How does a binder grip a surface where opposite charges sit beside exposed hydrocarbon? Our target, an XdhC family protein from unclassified Acidobacteriota, poses this problem with an arginine-rich helical region next to strands bearing glutamates, a lysine and a leucine. Burying a charge costs hydration, which a well-placed partner must repay.

The target sequence is: MPDLIDRELERCRRDGEAVALARIREGPRAGARLLVWPGGQALGDLGEPRLNQRVALYAEGLLVRGGTERKLFEVPGGEIAVETAVYRPEDAAGSARRDAPEDAAEAG

The starting binder is a nanobody: QVQLVETGGGLVQAGGSLRLSCAASGNTYGILLMGWYRQAPGKQRELVAAIFRGGNTIYADSVQGRFTISRDNAKNAVYLQMNSLTPEDTAVYFCNADVYRGPDDLDILDYWGQGTQVTVSS

Backbone model:
């Protein structure tokens, strides 16, 4: 079953809303996700509240630039790599990878 | 407001060296993580090297042993010494920094430079 983030991604795609999806690909928090809208509202949890706010602010900047980036964030005890991808109606309409498996919700 | 300004990019032959510099200007309460990322055409921006406030460093596997990152806290600057360059190193290199904007950890912002082109020819 799709979770809340997956449902919101589908709604954003359907409604033509730009959104950024941040996720952790490796380490103890692998699989954690944060969805960020222009204006800074966010849904999800990367596992540390201070990280959520920092990633949301970074993702607002990426929403302007577009694309996909992997950034290291310094946290207590080390670092966390966060991959953030921007989904825009324009990008989705022109991409062969539109709604492809890497970011899409999957029925479980 | 903080600005990151990169210098040192250019054209170099394979086997050569370049040194990239990035200086932060503007109001800061200190700089945490600084690093270099690169993006080749059609590829995602990827980490090259990072250096933490405490001095620890991280390198991408593809540059380990060839590139050296360092920082100068007095100048709020980070450097990337790039040796034994190959055409696969061709990319736009971006400076990145996590910067304190106030006396509290809660006021940390992420900044990027405009990028500097590095081209390595055969």
């Amino acid at each position: 079953m799709p979770d809340l983030i997956d449902r919101e991604l589908e709604r954003c795609r359907r409604d033509g809303e730009a959104v950024a999806l941040a996720r952790i690909r490796e380490g103890p928090r692998a699989g954690a996700r944060l969805l960020v809208w222009p204006g800074g509202q966010a849904l999800g949890d990367l596992g540390e509240p201070r990280l959520n706010q920092r990633v949301a602010l970074y993702a607002e900047g990426l929403l302007v630039r577009g694309g996909t980036e992997r950034k290291l964030f310094e946290v207590p005890g080390g670092e966390i790599a966060v991959e953030t991808a921007v989904y825009r109606p324009e990008d989705a309409a022109g991409s062969a990878r539109r709604d492809a498996p890497e970011d899409a919700a999957e029925a479980g | 407001q903080v600005q990151l300004v990169e210098t040192g990019g250019g054209l170099v032959q394979a086997g050569g060296s370049l040194r990239l510099s990035c200086a932060a200007s503007g109001n800061t309460y200190g700089i945490l993580l600084m690093g270099w990322y690169r993006q080749a055409p059609g590829k995602q921006r990827e980490l090259v090297a990072a250096i933490f406030r405490g001095g620890n460093t991280i390198y991408a596997d593809s540059v380990q042993g060839r590139f050296t990152i360092s920082r100068d806290n007095a100048k709020n600057a980070v450097y990337l010494q790039m040796n034994s360059l190959t055409p696969e190193d061709t990319a736009v290199y971006f400076c990145n920094a996590d910067v304190y904007r106030g006396p509290d950890d809660l006021d940390i912002l992420d900044y990027w430079g405009q990028g500097t082109q590095v081209t390595v020819s055969s």

All structures and outcomes here are computed predictions of the interface, not measurements. Numbering runs sequentially along each chain rather than by an antibody scheme, and every change is in the binder.

At the start, the nanobody's CDR1 and CDR2 loops meet the target's strands around L72, E74 and E79, while CDR3 faces target R50, R54 and K71. Framework residues also touch the strands. This design is the current lead until a trial improves on it.

Trial 1 combines F52→W and R53→Y in CDR2 with D105→Q in CDR3. F52 rests against target E74 and E79, R53 grazes E74, and D105 forms a salt bridge with target R50. Predicted affinity falls. The variant has no reliable pose, so new contacts cannot be read, but added bulk or the lost charge pair could be responsible.

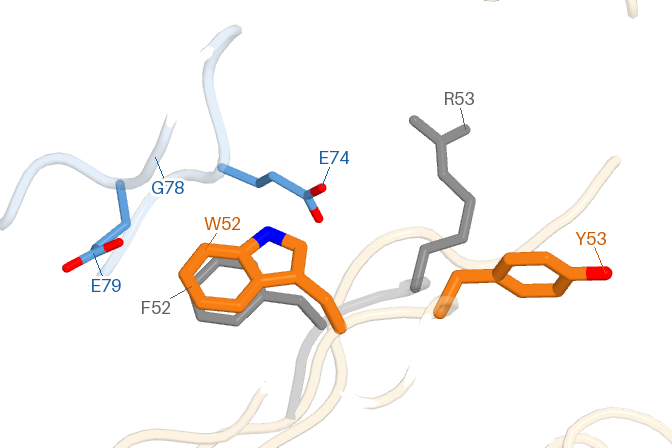
F52→W and R53→Y are overlaid on the earlier pose near target E74 and E79, with old side chains gray, new ones orange and target residues blue. Only one of the repeated predictions is pictured each time, with dashes for its possible hydrogen bonds; a bond that most other predictions lack is treated as absent in the text.

Trial 2 makes L33→F in CDR1, where leucine lies against target L72, and D110→L in CDR3, where aspartate pairs with target K71. The variant comes out behind in the prediction, and its placement is uncertain. Leucine cannot form a salt bridge, which may explain part of the loss.

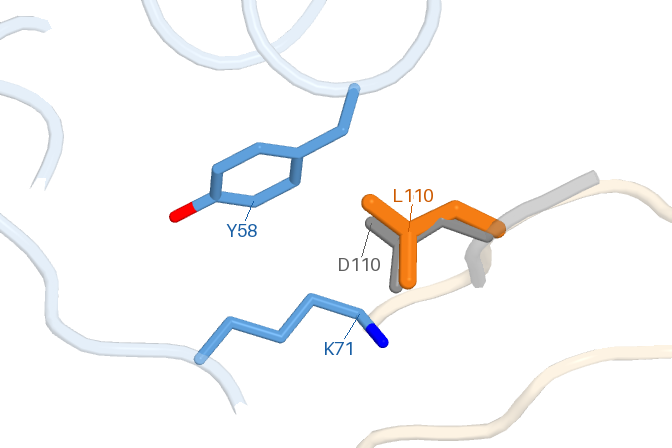
D110→L is overlaid on the earlier pose beside target Y58 and K71.

In trial 3, L32→F and R53→P replace residues that brush target E74, while L33→T replaces the leucine touching target L72. These changes are predicted to destabilize the complex. No dependable pose emerges; threonine offers less nonpolar surface, and proline may distort CDR2.

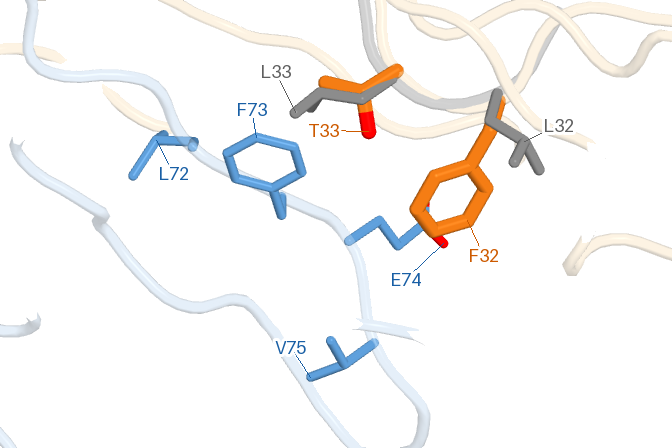
L33→T and L32→F are overlaid on the earlier pose along target L72 to V75.

Trial 4 joins L33→T, beside target L72, with I31→R and R53→K. I31 has no lasting target contact, and R53 only skims target E74. Predicted affinity drops, and the binding geometry is unresolved. Since lysine preserves the charge at 53, the CDR1 changes are plausible suspects.

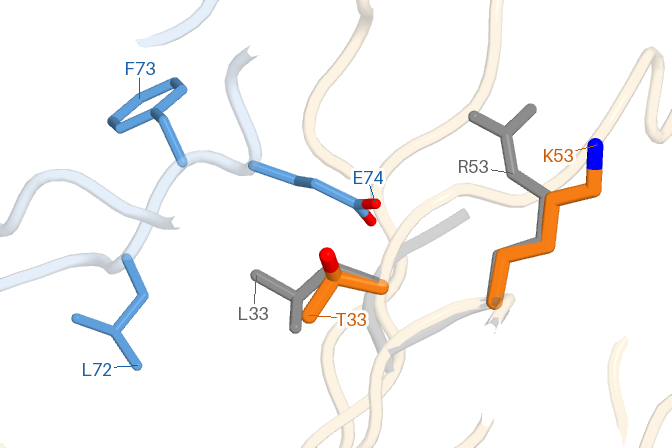
L33→T and R53→K are overlaid on the earlier pose near target L72 and E74.

Trial 5 pairs the same L33→T with R101→K, at a CDR3 position lacking steady target contact. The pair comes out behind in the prediction, without a trustworthy pose. The second change is conservative, so this is better evidence, though still indirect, that a small polar residue at 33 suits target L72 poorly.

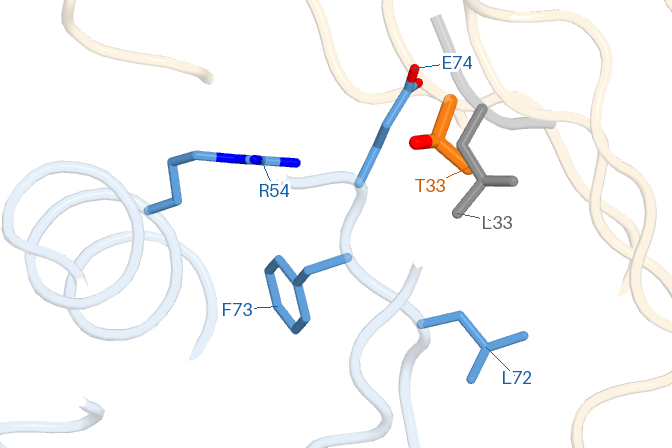
L33→T is shown with target R54, L72, F73 and E74.

Trial 6 brings together L33→V, I108→Y and D110→I. L33 contacts target L72, I108 lightly touches target R54 and L57, and D110 bridges to target K71. Predicted affinity declines. The pose is uncertain, but as in trial 2, hydrocarbon replaces an acid facing a lysine, possibly leaving that charge uncompensated.

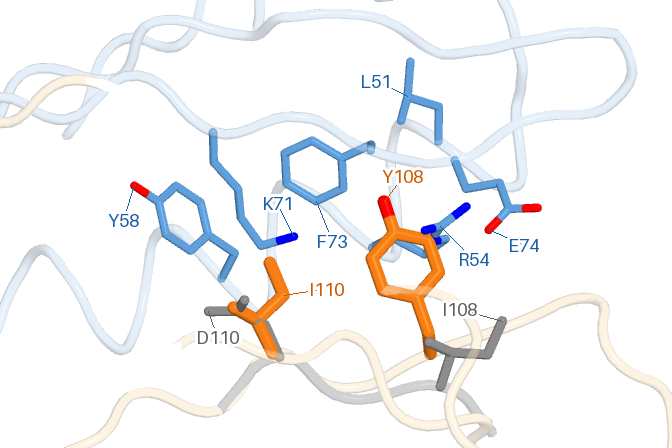
D110→I and I108→Y are overlaid on the earlier pose near target R54, Y58 and K71.

Trial 7 alters CDR3 with D98→N, D105→W and L106→W. D98 forms salt bridges with target R54 and K71, while D105 and L106 lie against target R50. The set is predicted to destabilize the complex, and no clear pose results. Removing negative charge opposite a basic surface is a likely cost, as is fitting in the bulky indole rings.

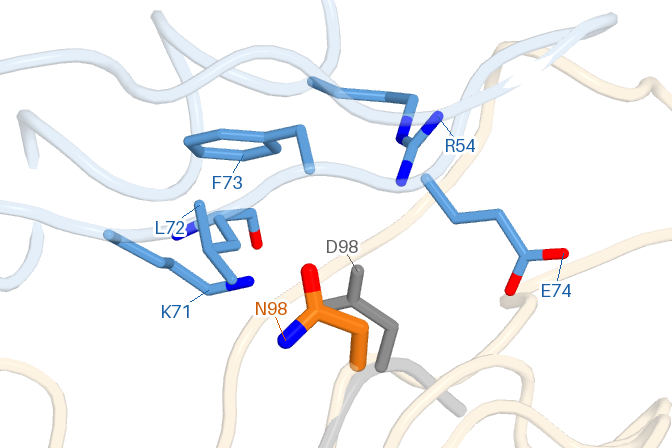
D98→N is overlaid on the earlier pose near target R54 and K71.

Trial 8 makes L33→I, R53→S and G54→S. L33 sits against target L72, R53 grazes target E74, and G54 makes no steady contact. Predicted affinity rises, and this variant becomes the current lead. I33 keeps the L72 contact, adds packing against E74 and hydrogen-bonds to it through the backbone. S53 hydrogen-bonds to E74 through both backbone and side chain, while S54 stays free of the target. A short hydroxyl donor probably serves this glutamate better than a long, mobile arginine, although the credit cannot be divided among the changes.

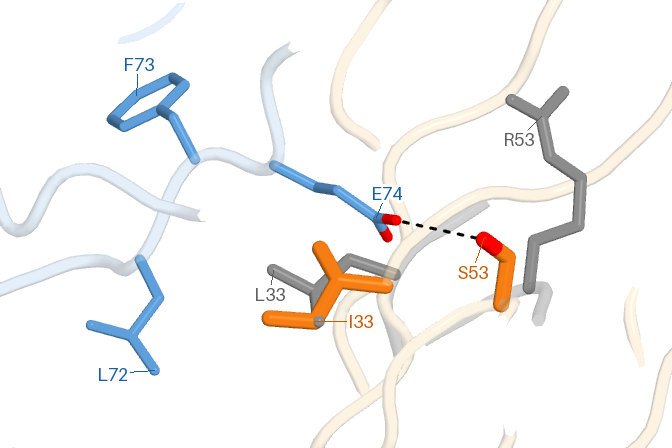
L33→I and R53→S are shown beside target L72, F73 and E74.

Trial 9 applies L32→P, D98→E and L106→Q to this new lead, in which L32 presses on target E74, D98 pairs with target R54 and K71, and L106 touches target R50. The variant comes out behind in the prediction, with its pose in doubt. Glutamate keeps the charge but may reach too far, and proline could bend CDR1.

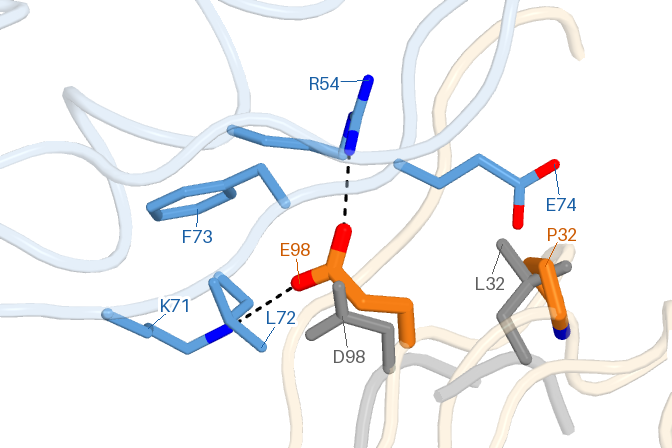
D98→E and L32→P are shown with target R54, K71 and E74.

Trial 10 combines I33→N, F52→R and D104→Y. I33 covers target L72 and E74, F52 lies across target E74 and E79, and D104 has no persistent contact. Predicted affinity falls sharply. With no reliable pose, we can only infer that offering the glutamates an arginine fails to make up for the lost nonpolar packing.

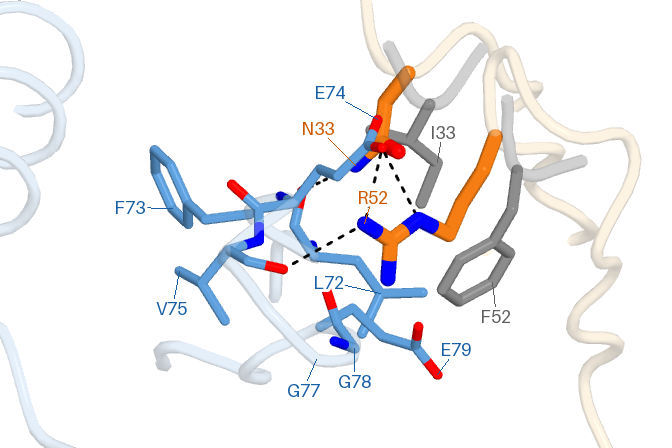
F52→R and I33→N are shown near target L72, E74 and E79.

Trial 11 tests F52→I, at the ring against target E74 and E79, with D110→E, at an aspartate that in this lead packs against target Y58 and K71. The pair is predicted to destabilize the complex greatly, leaving no settled pose. Both changes preserve chemical class, which suggests that shape matters at one or both positions.

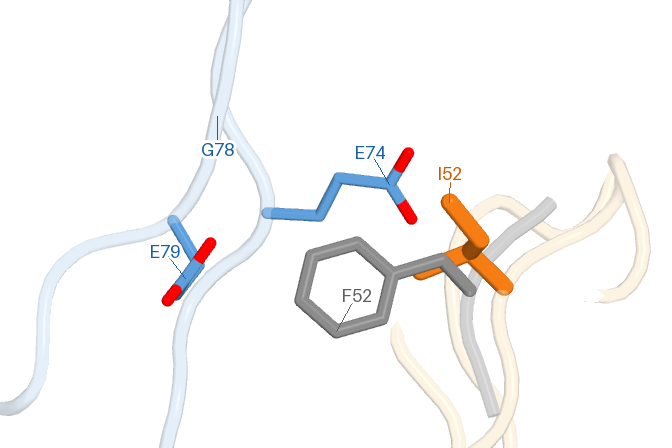
F52→I is overlaid on the earlier pose near target E74 and E79.

In trial 12, L106→Y replaces the leucine at target R50, and D110→R replaces the aspartate at target Y58 and K71. This design comes out far behind in the prediction. Its placement is unclear, but repulsion between the new arginine and K71 is a reasonable guess.

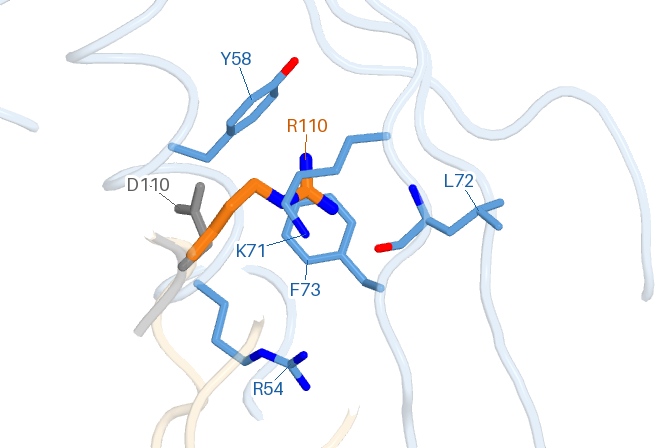
D110→R is overlaid on the earlier pose near target R54, Y58 and K71.

Trial 13 makes two CDR3 changes, N96→R and L109→I. N96 hydrogen-bonds to target K71, and L109 just reaches target L57. Predicted affinity drops steeply, and the pose is indeterminate. Arginine probably hurts by putting a bulky cation where the lysine had a hydrogen-bond acceptor.

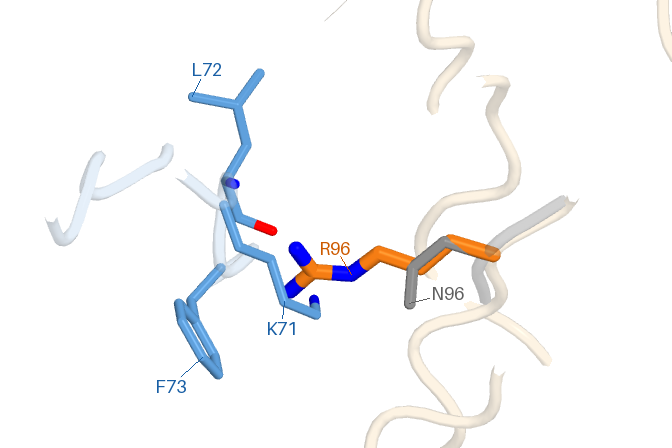
N96→R is overlaid on the earlier pose beside target K71, L72 and F73.

Trial 14 introduces L32→R, N96→E and L106→N, at residues touching target E74, K71 and R50, respectively. Together they are predicted to destabilize the complex strongly, with no credible pose. On paper, both new charges complement their neighbors. Perhaps position 96 needs a compact, neutral residue, or the loss of the leucines dominates.

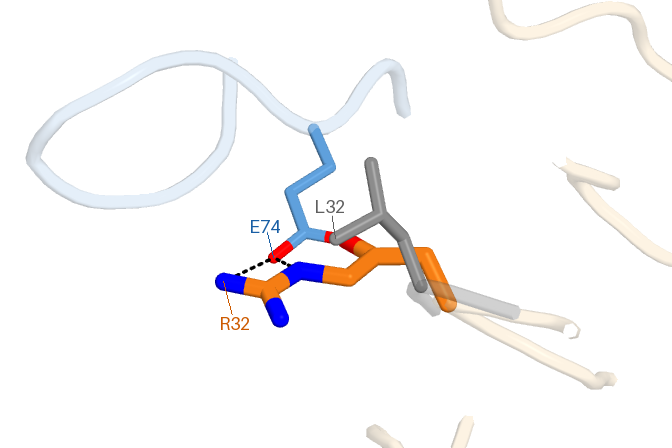
L32→R is shown beside target E74.

Trial 15 combines I33→A, S53→R and L109→Y. I33 packs against target L72 and E74, S53 hydrogen-bonds to E74, and L109 skims target L57. The variant comes out behind in the prediction. Its pose is uncertain, but it plausibly gives up the packing and hydrogen bonding gained in trial 8.

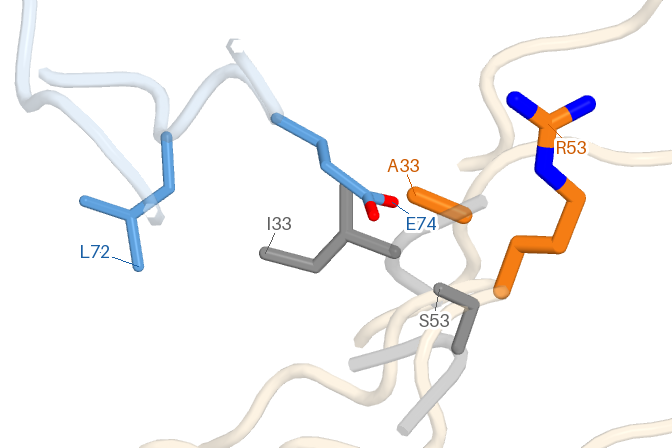
S53→R and I33→A are shown with target L72 and E74.

Trial 16 makes L32→N, L106→Q and I108→E, where the old side chains lie against target E74, R50 and R54, respectively. Predicted affinity falls. Yet each new residue keeps its partner, and E108 adds a salt bridge with R54. The contacts do not explain the loss, though the cost of dehydrating polar groups might.

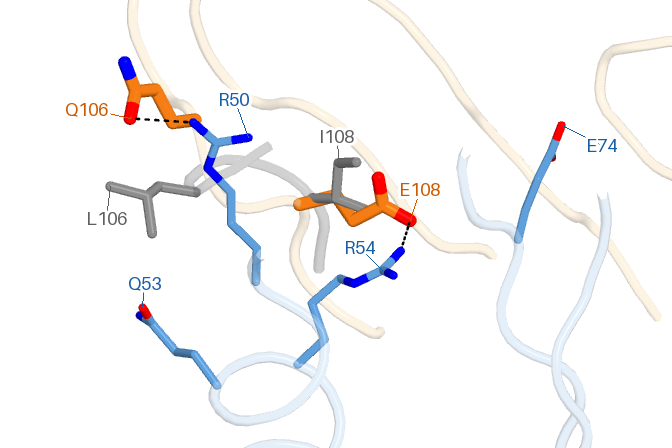
L106→Q and I108→E are shown near target R50, Q53 and R54.

Trial 17 pairs I33→A, at the isoleucine against target L72 and E74, with N56→S, at a CDR2 residue without steady target contact. The result is far behind in the prediction and lacks a dependable pose. Alanine's methyl group is probably too small to cover L72, although an effect of S56 on the loop cannot be excluded.

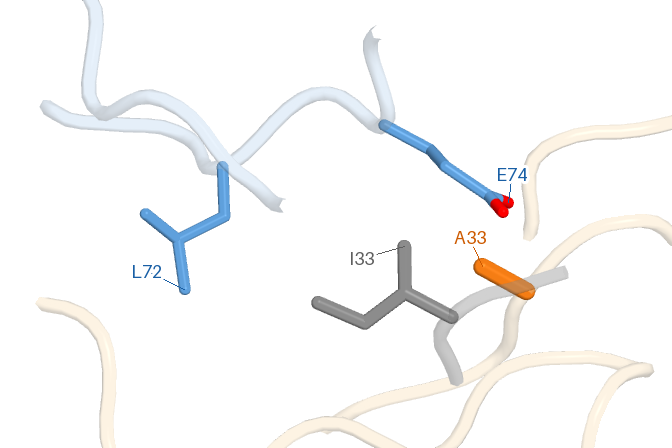
I33→A is shown beside target L72 and E74.

Trial 18 makes I58→R in CDR2, where isoleucine touches target L72, and L106→P in CDR3, where leucine touches target R50. Predicted affinity rises sharply, and the variant takes over as the current lead. R58 still packs against L72 and gains a salt bridge with target E26. P106 only grazes R50, and binder D105 loses its packing there, but binder D107 gains a hydrogen bond to target Q53. Arginine likely suits this spot because its hydrocarbon stem covers the leucine while its tip reaches the acid. Proline may contribute by reshaping CDR3.

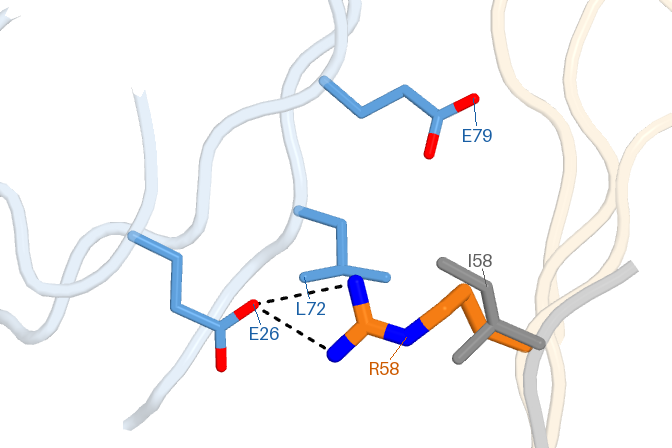
I58→R is shown with target E26, L72 and E79.

Trial 19 makes Y100→R and L109→Y in CDR3. Y100 has no stable target contact, and L109 is only in slight contact with target L57. The pair is predicted to stabilize the complex and becomes the current lead. Y109 now packs against L57, R100 remains without a steady partner, and binder D107 gains a salt bridge with target R50. The larger ring plausibly closes a gap at the helix, though R100 could act indirectly. L109→Y also appeared in trial 15, where its companions may have masked a benefit.

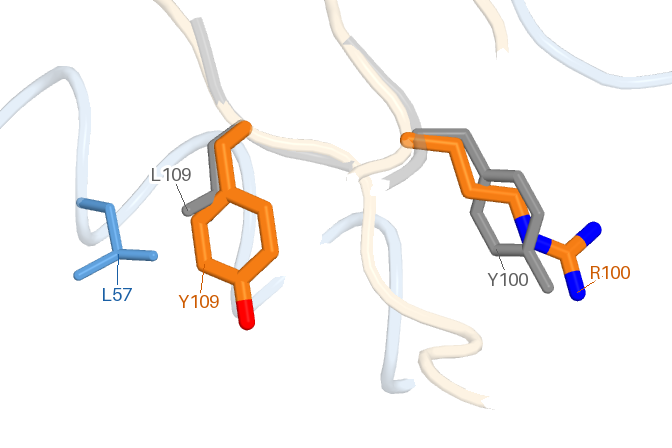
L109→Y and Y100→R are shown with target L57, with the old binder overlaid on the new pose.

This is the best design overall, far ahead of the start in the prediction and with a confidently modelled interface. It carries L33→I, R53→S, G54→S, I58→R, Y100→R, L106→P and L109→Y.

Its sequence is: QVQLVETGGGLVQAGGSLRLSCAASGNTYGILIMGWYRQAPGKQRELVAAIFSSGNTRYADSVQGRFTISRDNAKNAVYLQMNSLTPEDTAVYFCNADVRRGPDDPDIYDYWGQGTQVTVSS

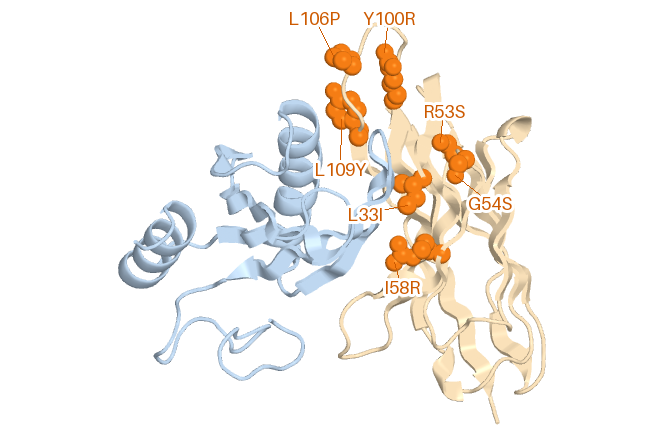
The whole final complex shows the target in pale blue and the binder in pale orange, with side chains that differ from the start as orange spheres.

What does this target want? Along its strands, the predictions favor nonpolar cover for target L72 and E74, supplied by binder L32, I33, L47 and F52. They also favor a small hydrogen-bond donor at binder position 53 for target E74, and a long cation at binder position 58 that reaches target E26. Binder Y37 supports this region by packing against target K71 and hydrogen-bonding to the backbone of target L72.

On the basic side, the predictions favor binder aspartates at 98, 107 and 110, facing target R54, R50 and K71, with neutral N96 also bonding to K71. Nonpolar and aromatic residues complete the fit, with binder P106, I108 and Y109 against target R50, R54 and L57.

Because every trial bundles changes, the warnings are provisional. The predictions disfavor small or polar residues at binder position 33, replacing F52, N96, D98 or D110, and placing cations next to target K71. Above all, they favor charge pairs that preserve the surrounding packing over those that come at the expense of hydrocarbon side chains.